# Side-chain recognition in a minibinder for a DUF4410 protein

The target is a DUF4410 domain-containing protein from a Gammaproteobacteria bacterium, and the binder is a 72-residue minibinder.

Target sequence: MKNLLMAVVLLGVAGCTSTNMRVEHEYVHSDQDRFAYDIVTAVSVTDIGLSIFTLRLDQSLKQLDIDASEGATKTARITFIRYYVRHGATRVFAGIAAGVDKIVTNVEIIDNQTGQAVSKFVVSSTNPSAIWTAKGLIQQHADKIANYLKSGAT

Starting binder: NRRARPVTEEEAREVNRREIEKEFPKFKALYRAFAAAGNAAMVAKVLFEFRRHFEEYGLEASYRRYLPLLLQ

The two are predicted to dock like this:
């Protein structure tokens, strides 16, 4: 009975979104860094998903004052390796069908002068679709990337 | 592996319009099926997600245009 009650409570909280990051090679922050980015789709990503992601990433980099509008010292190579995001009519079944929206990207920071990768991290976002929007999930994912580019390891 | 380039705001608006046009027939099919089945709970869910779809993409004016078409 105690374990069943704990399981029920955990299921009740499962509706919260989460975005997690695993750093494989830390980025040493530089106030001089400005970031361009490349997007690689190793898996299929919808046009609407890419649109939301790139617009938000552009916005976040600009708000953080690390965008590449006047040149870039670094490039973030962002590779989508998982993309399970329901848009539109499929969301009618989100509270009924099992499954969650999920985005996983590998990110490499490349030094534009040397061409060497100076950082590598993985960002993962999940969302039980009944509670969070597809747009919000994608935007949160983009913001997590931008915030790490701004702050780095230090 | 495909490389994707950033979209402009104008391109993003066009992507949003195409998404709505692609999804509308699916919403209409669900509305008709659940209404014919008398499933009021699922009809309400369809209507809720339909409105949310337009709000998510900032296309509230288009919602007023498409809603009557859904309800036909």
């Amino acid at each position: 009975m105690k374990n069943l009650l704990m399981a029920v409570v955990l299921l009740g909280v499962a509706g919260c979104t989460s975005t997690n990051m695993r750093v494989e090679h830390e980025y040493v922050h530089s106030d001089q860094d400005r970031f361009a980015y490349d997007i690689v789709t190793a898996v299929s990503v919808t046009d609407i998903g890419l649109s939301i992601f790139t617009l938000r990433l552009d916005q976040s980099l600009k708000q953080l004052d690390i965008d590449a509008s006047e040149g870039a010292t670094k490039t973030a190579r962002i590779t989508f390796i998982r993309y399970y995001v329901r848009h539109g009519a499929t969301r009618v079944f989100a509270g009924i069908a099992a499954g969650v929206d999920k985005i996983v990207t590998n990110v490499e920071i490349i030094d534009n002068q040397t061409g060497q990768a100076v950082s590598k991290f993985v960002v993962s976002s999940t969302n039980p679709s009944a509670i969070w929007t597809a747009k919000g999930l994608i935007q949160q994912h983009a913001d997590k990337i931008a915030n790490y580019l701004k702050s780095g390891a230090t | 592996n495909r490389r994707a380039r950033p979209v402009t705001e104008e391109e993003a608006r066009e992507v949003n319009r195409r998404e709505i046009e692609k999804e509308f027939p699916k919403f209409k099919a669900l509305y008709r099926a659940f209404a014919a089945a008398g499933n009021a709970a699922m009809v309400a869910k369809v209507l809720f997600e339909f409105r949310r779809h337009f709000e998510e993409y900032g296309l509230e004016a288009s919602y007023r245009r498409y809603l009557p078409l859904l309800l036909q």

The target's site spans a strand (Tyr37 to Thr41), a helix bearing Ile48, Ser51 and Leu55, a stretch from His87 to Ile96, and a patch around Ala134. The binder lays its N-terminal loop along the strand and presents two helices to the rest.

All structures and effects on binding here are computed by a prediction model, not measured. Each variant is compared with the parent sequence, the best design up to that point. Changes are always in the binder.

## 1. Val7→Met and Lys45→Arg

Following Val7→Met and Lys45→Arg, the binder is predicted to bind more weakly, so neither is kept. In the loop, Met7 retains valine's contact with target Ser51 but loses Leu55. On helix 2, Arg45 still touches target Val92 and adds hydrogen bonds to the backbone there and at Arg91. These may fail to offset the lost hydrophobic contact.

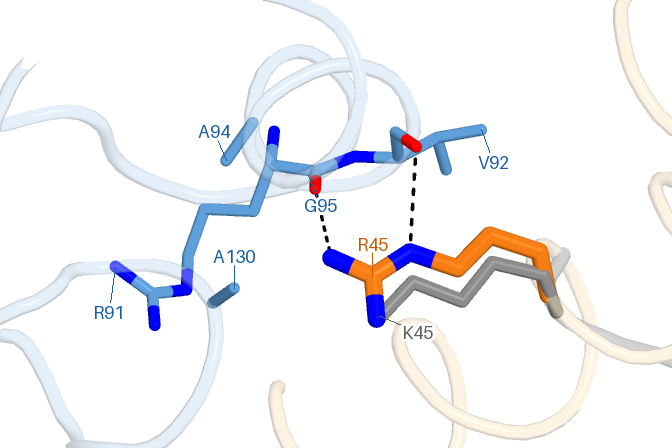
Lys45→Arg near target Arg91 and Val92, with the old side chain gray, the new one orange and target residues blue. In every panel, a dashed line is a polar contact in that particular model; the text follows the consensus of the predictions, so the two can differ.

## 2. Glu23→Asp, Arg52→Gln and Glu56→Ala

Swapped into the parent sequence, these changes greatly impair predicted binding and are discarded. Asp23, on helix 1, still bonds to the backbone of target Ala89 but no longer reaches Gly88. On helix 2, Gln52 removes a positive charge near target Arg91, while Ala56 forfeits glutamate's hydrogen bonds to target Ala134 and Lys135. The losses plausibly outweigh the eased repulsion.

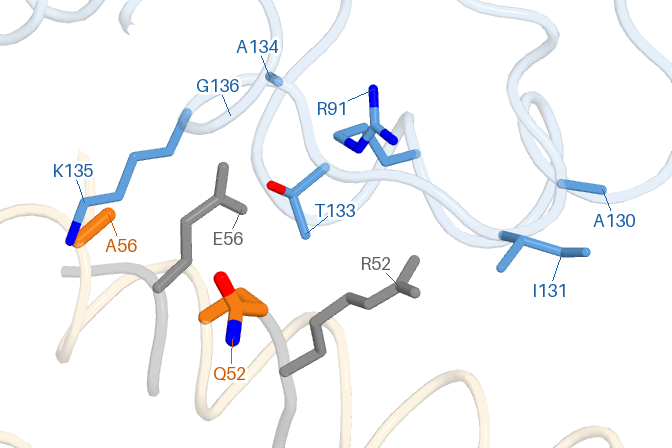
Glu56→Ala and Arg52→Gln near target Arg91, Thr133, Ala134 and Lys135.

## 3. Phe27→Val and Glu56→Asp

Against the parent sequence, this pair is predicted to be far weaker, and it is dropped. The model cannot place the binder reliably. Phe27, on helix 1, had covered target Gly88 and Ala89, and Glu56 had bonded to the backbone of target Ala134 and Lys135. Both replacements are shorter and may fall short of those partners.

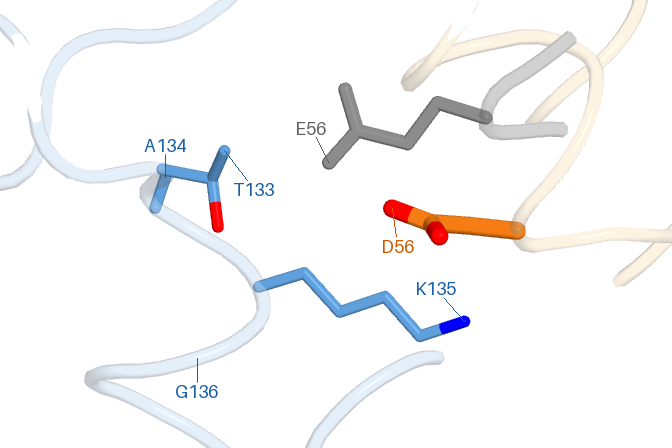
Glu56→Asp beside target Thr133 to Gly136.

## 4. Lys45→Leu and Val46→Pro

With Lys45→Leu and Val46→Pro, expected binding is much weaker, and the parent sequence stands. Both original residues rest against target Val92, whereas the variant has no dependable docked arrangement. Proline lacks the amide hydrogen that a helix needs, so it may distort helix 2.

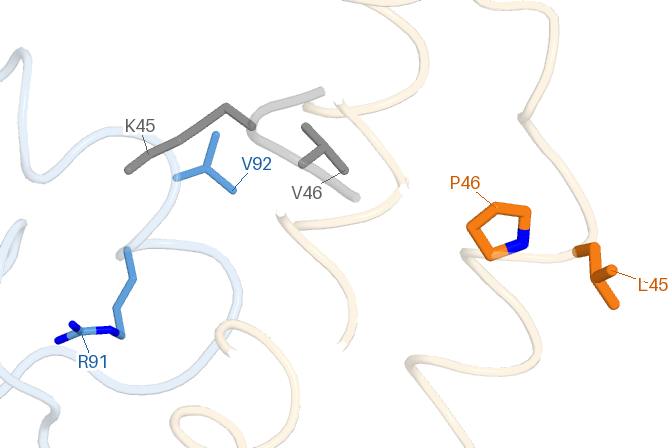
Lys45→Leu and Val46→Pro, overlaid on the earlier pose, near target Arg91 and Val92.

## 5. Phe27→Leu, Glu56→Val and Tyr57→Asn

Introducing these changes sharply reduces predicted binding, and none is retained. The binder's position is again uncertain. The variant removes the ring over target Gly88 and Ala89, the carboxylate beside target Lys135, and the ring against target Ile48, so the damage cannot be assigned to one site.

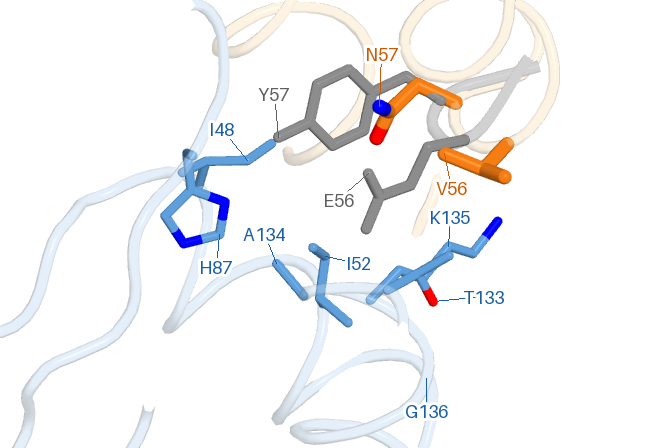
Glu56→Val and Tyr57→Asn, overlaid on the earlier pose, near target Ile48, His87 and Lys135.

## 6. Glu19→Leu and His53→Phe

Relative to the parent sequence, this variant is modelled as stronger, and it becomes the new parent. Leu19, on helix 1, meets target Ile48 as glutamate did, but now pairs hydrocarbon with hydrocarbon. Phe53, on helix 2, extends histidine's contact with target Gly88 to His87. Either may help by burying nonpolar surface instead of a polar group.

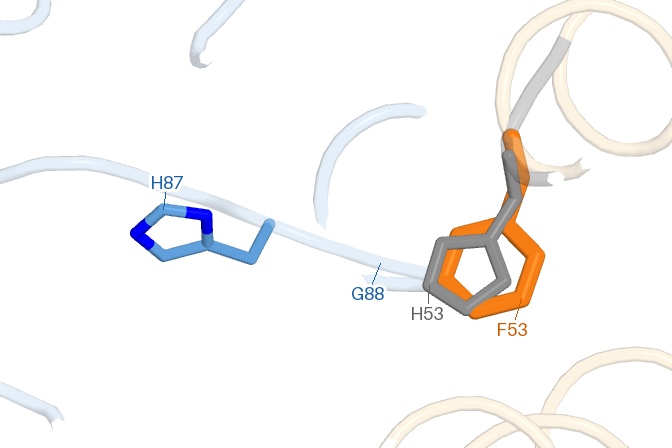
His53→Phe beside target His87 and Gly88.

## 7. Leu19→Ile and Glu56→Ile

After Leu19→Ile and Glu56→Ile, predicted binding is weaker, so both are set aside. Ile19 keeps target Ile48 and adds His87. Ile56 trades target Thr133 for His87 and bonds to Ala134 and Lys135 through its main chain. The contacts do not explain the decline, although β-branched residues generally suit helices less well.

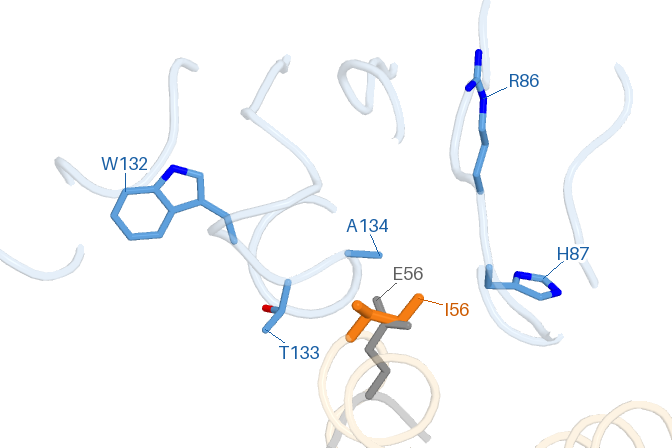
Glu56→Ile near target His87, Thr133 and Ala134, with the old binder overlaid on the new pose.

## 8. Ala4→Leu and Glu56→Asp

Placed in the parent sequence, these changes severely impair modelled binding and are not kept. Ala4 had paired with the backbone of target Ile39 and touched Leu50. Leu4 only grazes target Tyr37 and Asp38, and binder Arg2 loses its pairing with target Thr41. Asp56 gains a salt bridge to target Arg91 but gives up the bonds to Ala134 and Lys135, apparently too little return for the lost backbone contacts.

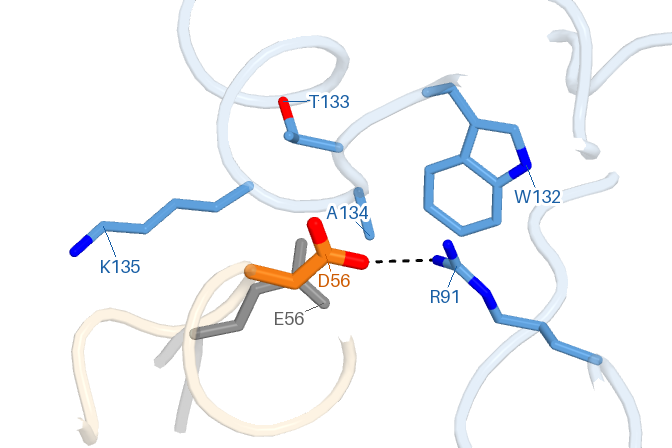
Glu56→Asp near target Arg91, Ala134 and Lys135.

## 9. Val7→Pro, Lys26→Arg and Glu56→Met

The prediction for this trio versus the parent sequence is stronger binding, and all three are carried forward. Where valine touched target Ser51, Pro7 also reaches Thr54 and Leu55. The loop shifts, with binder Arg3 now pairing with target Ile39. Arg26, on helix 1, only brushes target Ala89, as lysine did.

Met56 lies against target Arg91 and bonds to Ala134 and Lys135 through its main chain. A stiffer loop and a flexible, uncharged side chain at 56 could both contribute.

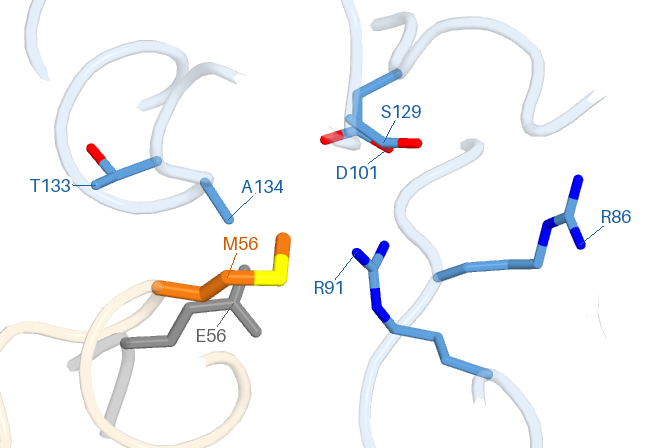
Glu56→Met near target Arg91, Thr133 and Ala134, with the old binder overlaid on the new pose.

## 10. Pro6→Tyr and Met56→Tyr

Following these changes, the binder is expected to bind far more weakly, and neither is adopted. Tyr6 keeps proline's contacts with target Leu55 and Asp58, but neighbouring Pro7 loses target Thr54. Tyr56 touches target Val85, His87, Thr133 and Ala134 and forms hydrogen bonds to Asp101 and the Arg86 backbone. This richer network does not explain the fall, which may reflect a looser loop or crowding by the ring.

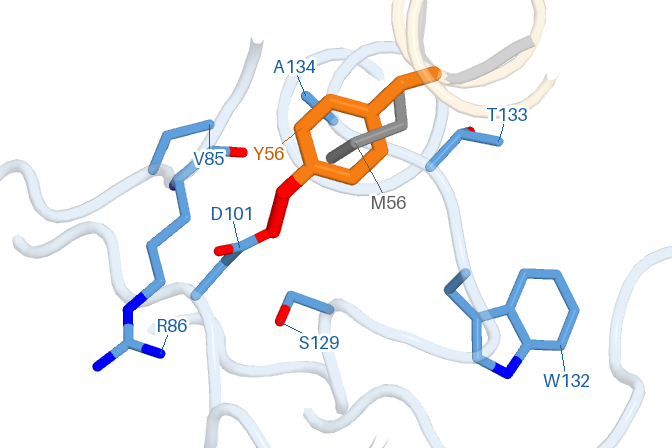
Met56→Tyr among target Val85, Arg86, Asp101, Thr133 and Ala134.

## 11. Arg5→Asn and Met42→His

Substituted into the parent sequence, this pair leaves predicted binding about the same and is not carried forward. Loop residue 5 only skims target Tyr37 and Thr54 in either form. His42, on helix 2, loses methionine's contact with target Phe93 and finds no lasting replacement. Both positions appear peripheral.

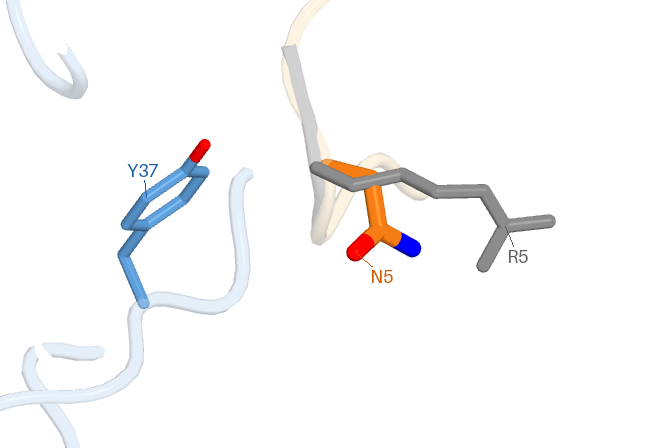
Arg5→Asn beside target Tyr37.

## 12. Asn1→Pro and Arg2→His

Compared with the parent sequence, this variant is computed to be far weaker, and it is dropped. Both original residues make only light contact with the target strand, as does Pro1. His2, however, takes over the backbone pairing with target Ile39 from binder Arg3, and binder Pro7 loses target Thr54. The loop seems to have slipped into a less favorable register.

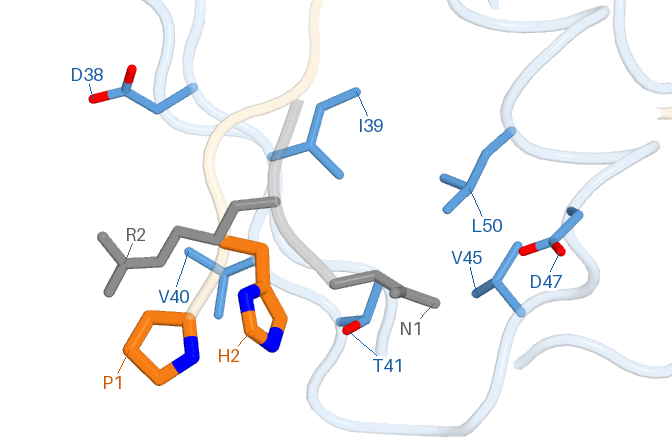
Arg2→His and Asn1→Pro along target Asp38 to Thr41.

## 13. Val46→Pro and Glu49→Gln

With these helix 2 changes, predicted binding is much weaker, so the parent sequence remains. Pro46 loses valine's contact with target Val92. Gln49 gives up the salt bridge to target Arg91 and touches Val92 and Phe93. Binder Phe27 also leaves target Gly88. Helix distortion is a likely cause, since proline at 46 also features in variant 4.

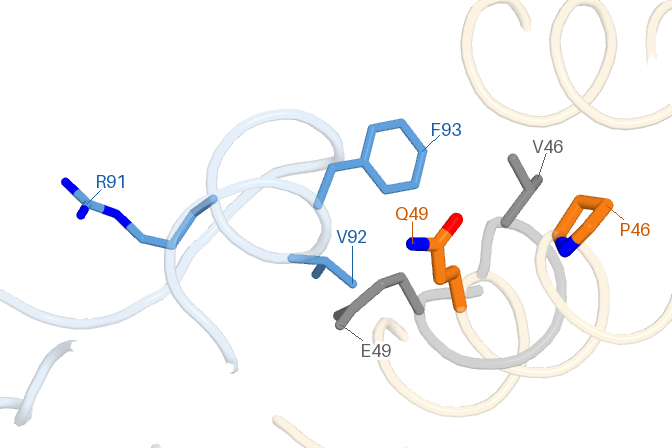
Glu49→Gln and Val46→Pro near target Arg91, Val92 and Phe93.

## 14. Leu30→Ile and Glu49→Val

Brought into the parent sequence, these changes boost predicted binding, and both are kept. Ile30, on helix 1, retains target Phe93 and exchanges Val92 for Ala89. Val49 still touches target Arg91 and Val92, without the salt bridge, which is evidently dispensable here.

Binder Lys45 gains hydrogen bonds to the backbone of target Val92 and Ala94, and binder Arg52 no longer sits near the like charge of target Arg91. A snugger nonpolar fit may permit these adjustments.

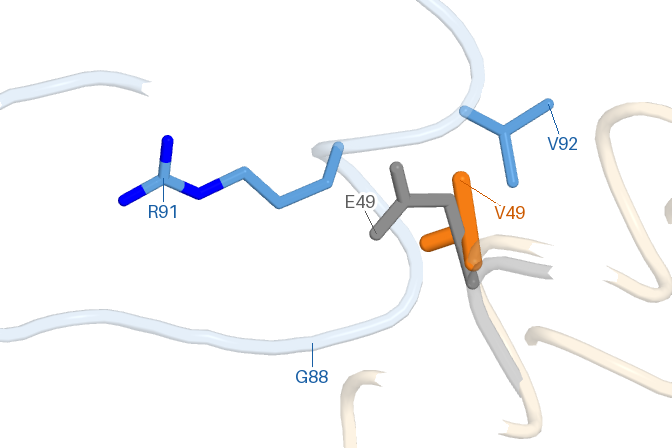
Glu49→Val beside target Gly88, Arg91 and Val92.

## 15. Asn1→Ser and Pro6→Tyr

Set against the parent sequence, this pair gives far weaker modelled binding and is discarded. Ser1 settles against target Val40, which asparagine only brushed. Tyr6 keeps target Asp58 but loses Leu55, and binder Arg3 loses its pairing with target Ile39. Together with variant 10, this suggests that Pro6 helps position the loop.

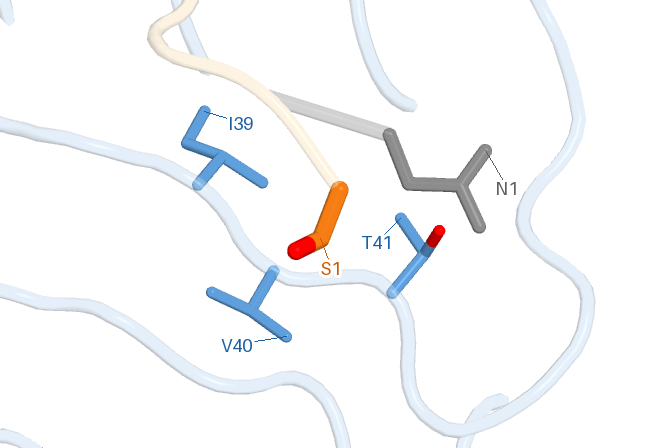
Asn1→Ser near target Ile39, Val40 and Thr41.

## 16. Asn1→Gly, Pro7→Val and Phe53→Gln

After these changes, the binder is predicted to bind far more weakly, and none is retained. No reliable complex emerges. Glycine adds flexibility at the terminus, valine replaces the proline against target Ser51, Thr54 and Leu55, and glutamine removes the ring over target His87 and Gly88. Their effects cannot be separated.

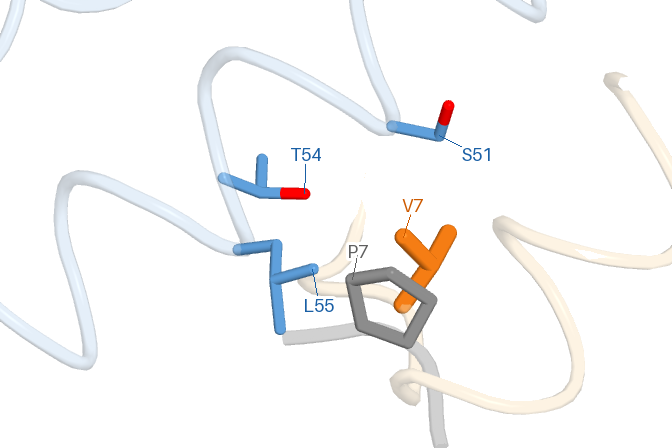
Pro7→Val beside target Ser51, Thr54 and Leu55.

## 17. Asn1→Gln and Met56→Glu

In the parent sequence, these changes markedly impair expected binding and are dropped. Gln1 loses asparagine's slight hold on the target strand, and the loop shifts so that binder Ala4 pairs with target Tyr37. Glu56 bonds to the backbone of target Ala134 and Lys135 but lacks methionine's nonpolar contacts with His87 and Ala134. Either the shift or the restored charge could be responsible.

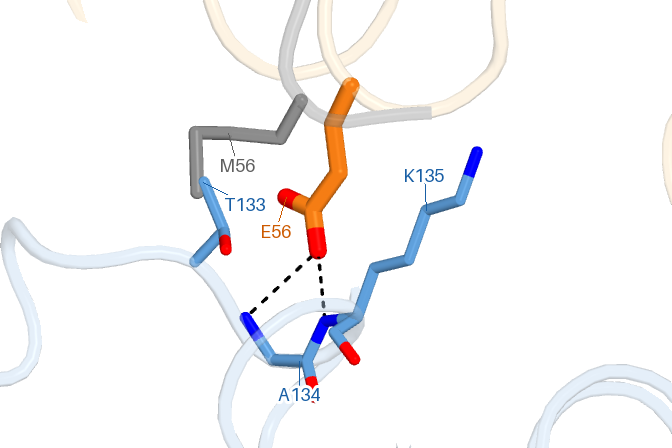
Met56→Glu near target Thr133, Ala134 and Lys135, with the old binder overlaid on the new pose.

## 18. Glu23→Asn and Phe27→Met

Versus the parent sequence, this variant is predicted to be far weaker, and it is not kept. The model finds no trustworthy placement. Glu23 had touched target Gly88 and bonded to the Ala89 backbone, while Phe27 covered both residues. A shorter amide and a flexible thioether may be poor substitutes on so flat a surface.

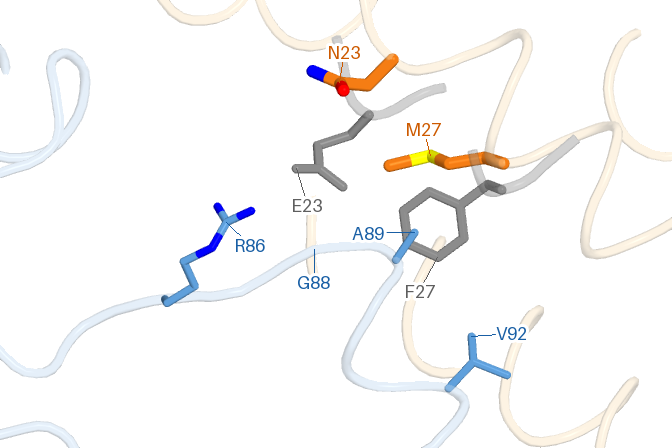
Glu23→Asn and Phe27→Met, overlaid on the earlier pose, near target Gly88 and Ala89.

## What the target wants from a binder

The best design is variant 14, predicted to bind far better than the start and with a confidently modelled interface. It carries Val7→Pro, Glu19→Leu, Lys26→Arg, Leu30→Ile, Glu49→Val, His53→Phe and Glu56→Met.

Final binder: NRRARPPTEEEAREVNRRLIEKEFPRFKAIYRAFAAAGNAAMVAKVLFVFRRFFEMYGLEASYRRYLPLLLQ

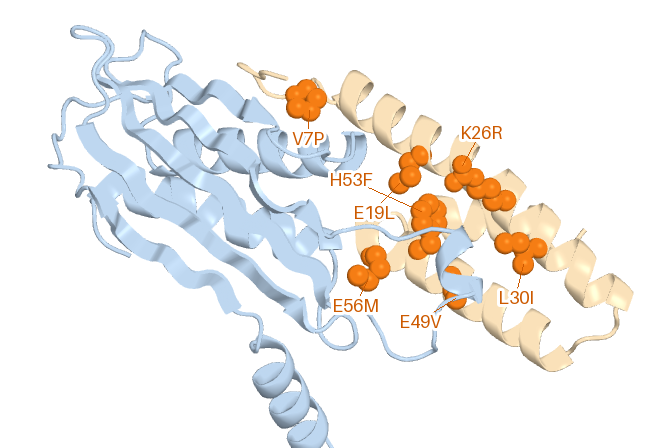
The final complex, with the target pale blue, the binder pale orange and side chains that differ from the start as orange spheres.

No change was tested alone, so individual preferences are inferences. The predictions favor a largely nonpolar helical face. Binder Phe27 and Phe53 cover the target's His87 to Ala89 stretch, Leu19 and Tyr57 meet target Ile48, and Ile30, Phe34, Val46 and Val49 surround target Val92 and Phe93. At binder position 56, near target His87 and Ala134, the favored design has flexible, unbranched methionine.

Polar side chains appear useful where they reach target backbone: binder Glu23 at Ala89, Lys45 at Val92 and Ala94, and Arg52 at Ser129 and Trp132. In the loop, the predictions favor Pro6 and Pro7 against the target helix around Leu55, with Arg3 paired to target Ile39.

They argue against proline at binder position 46, tyrosine at 6, replacing Phe27, shortening Glu23, and disturbing the N-terminal loop's register. A new hydrogen bond or salt bridge is not, by itself, a sign of better predicted binding.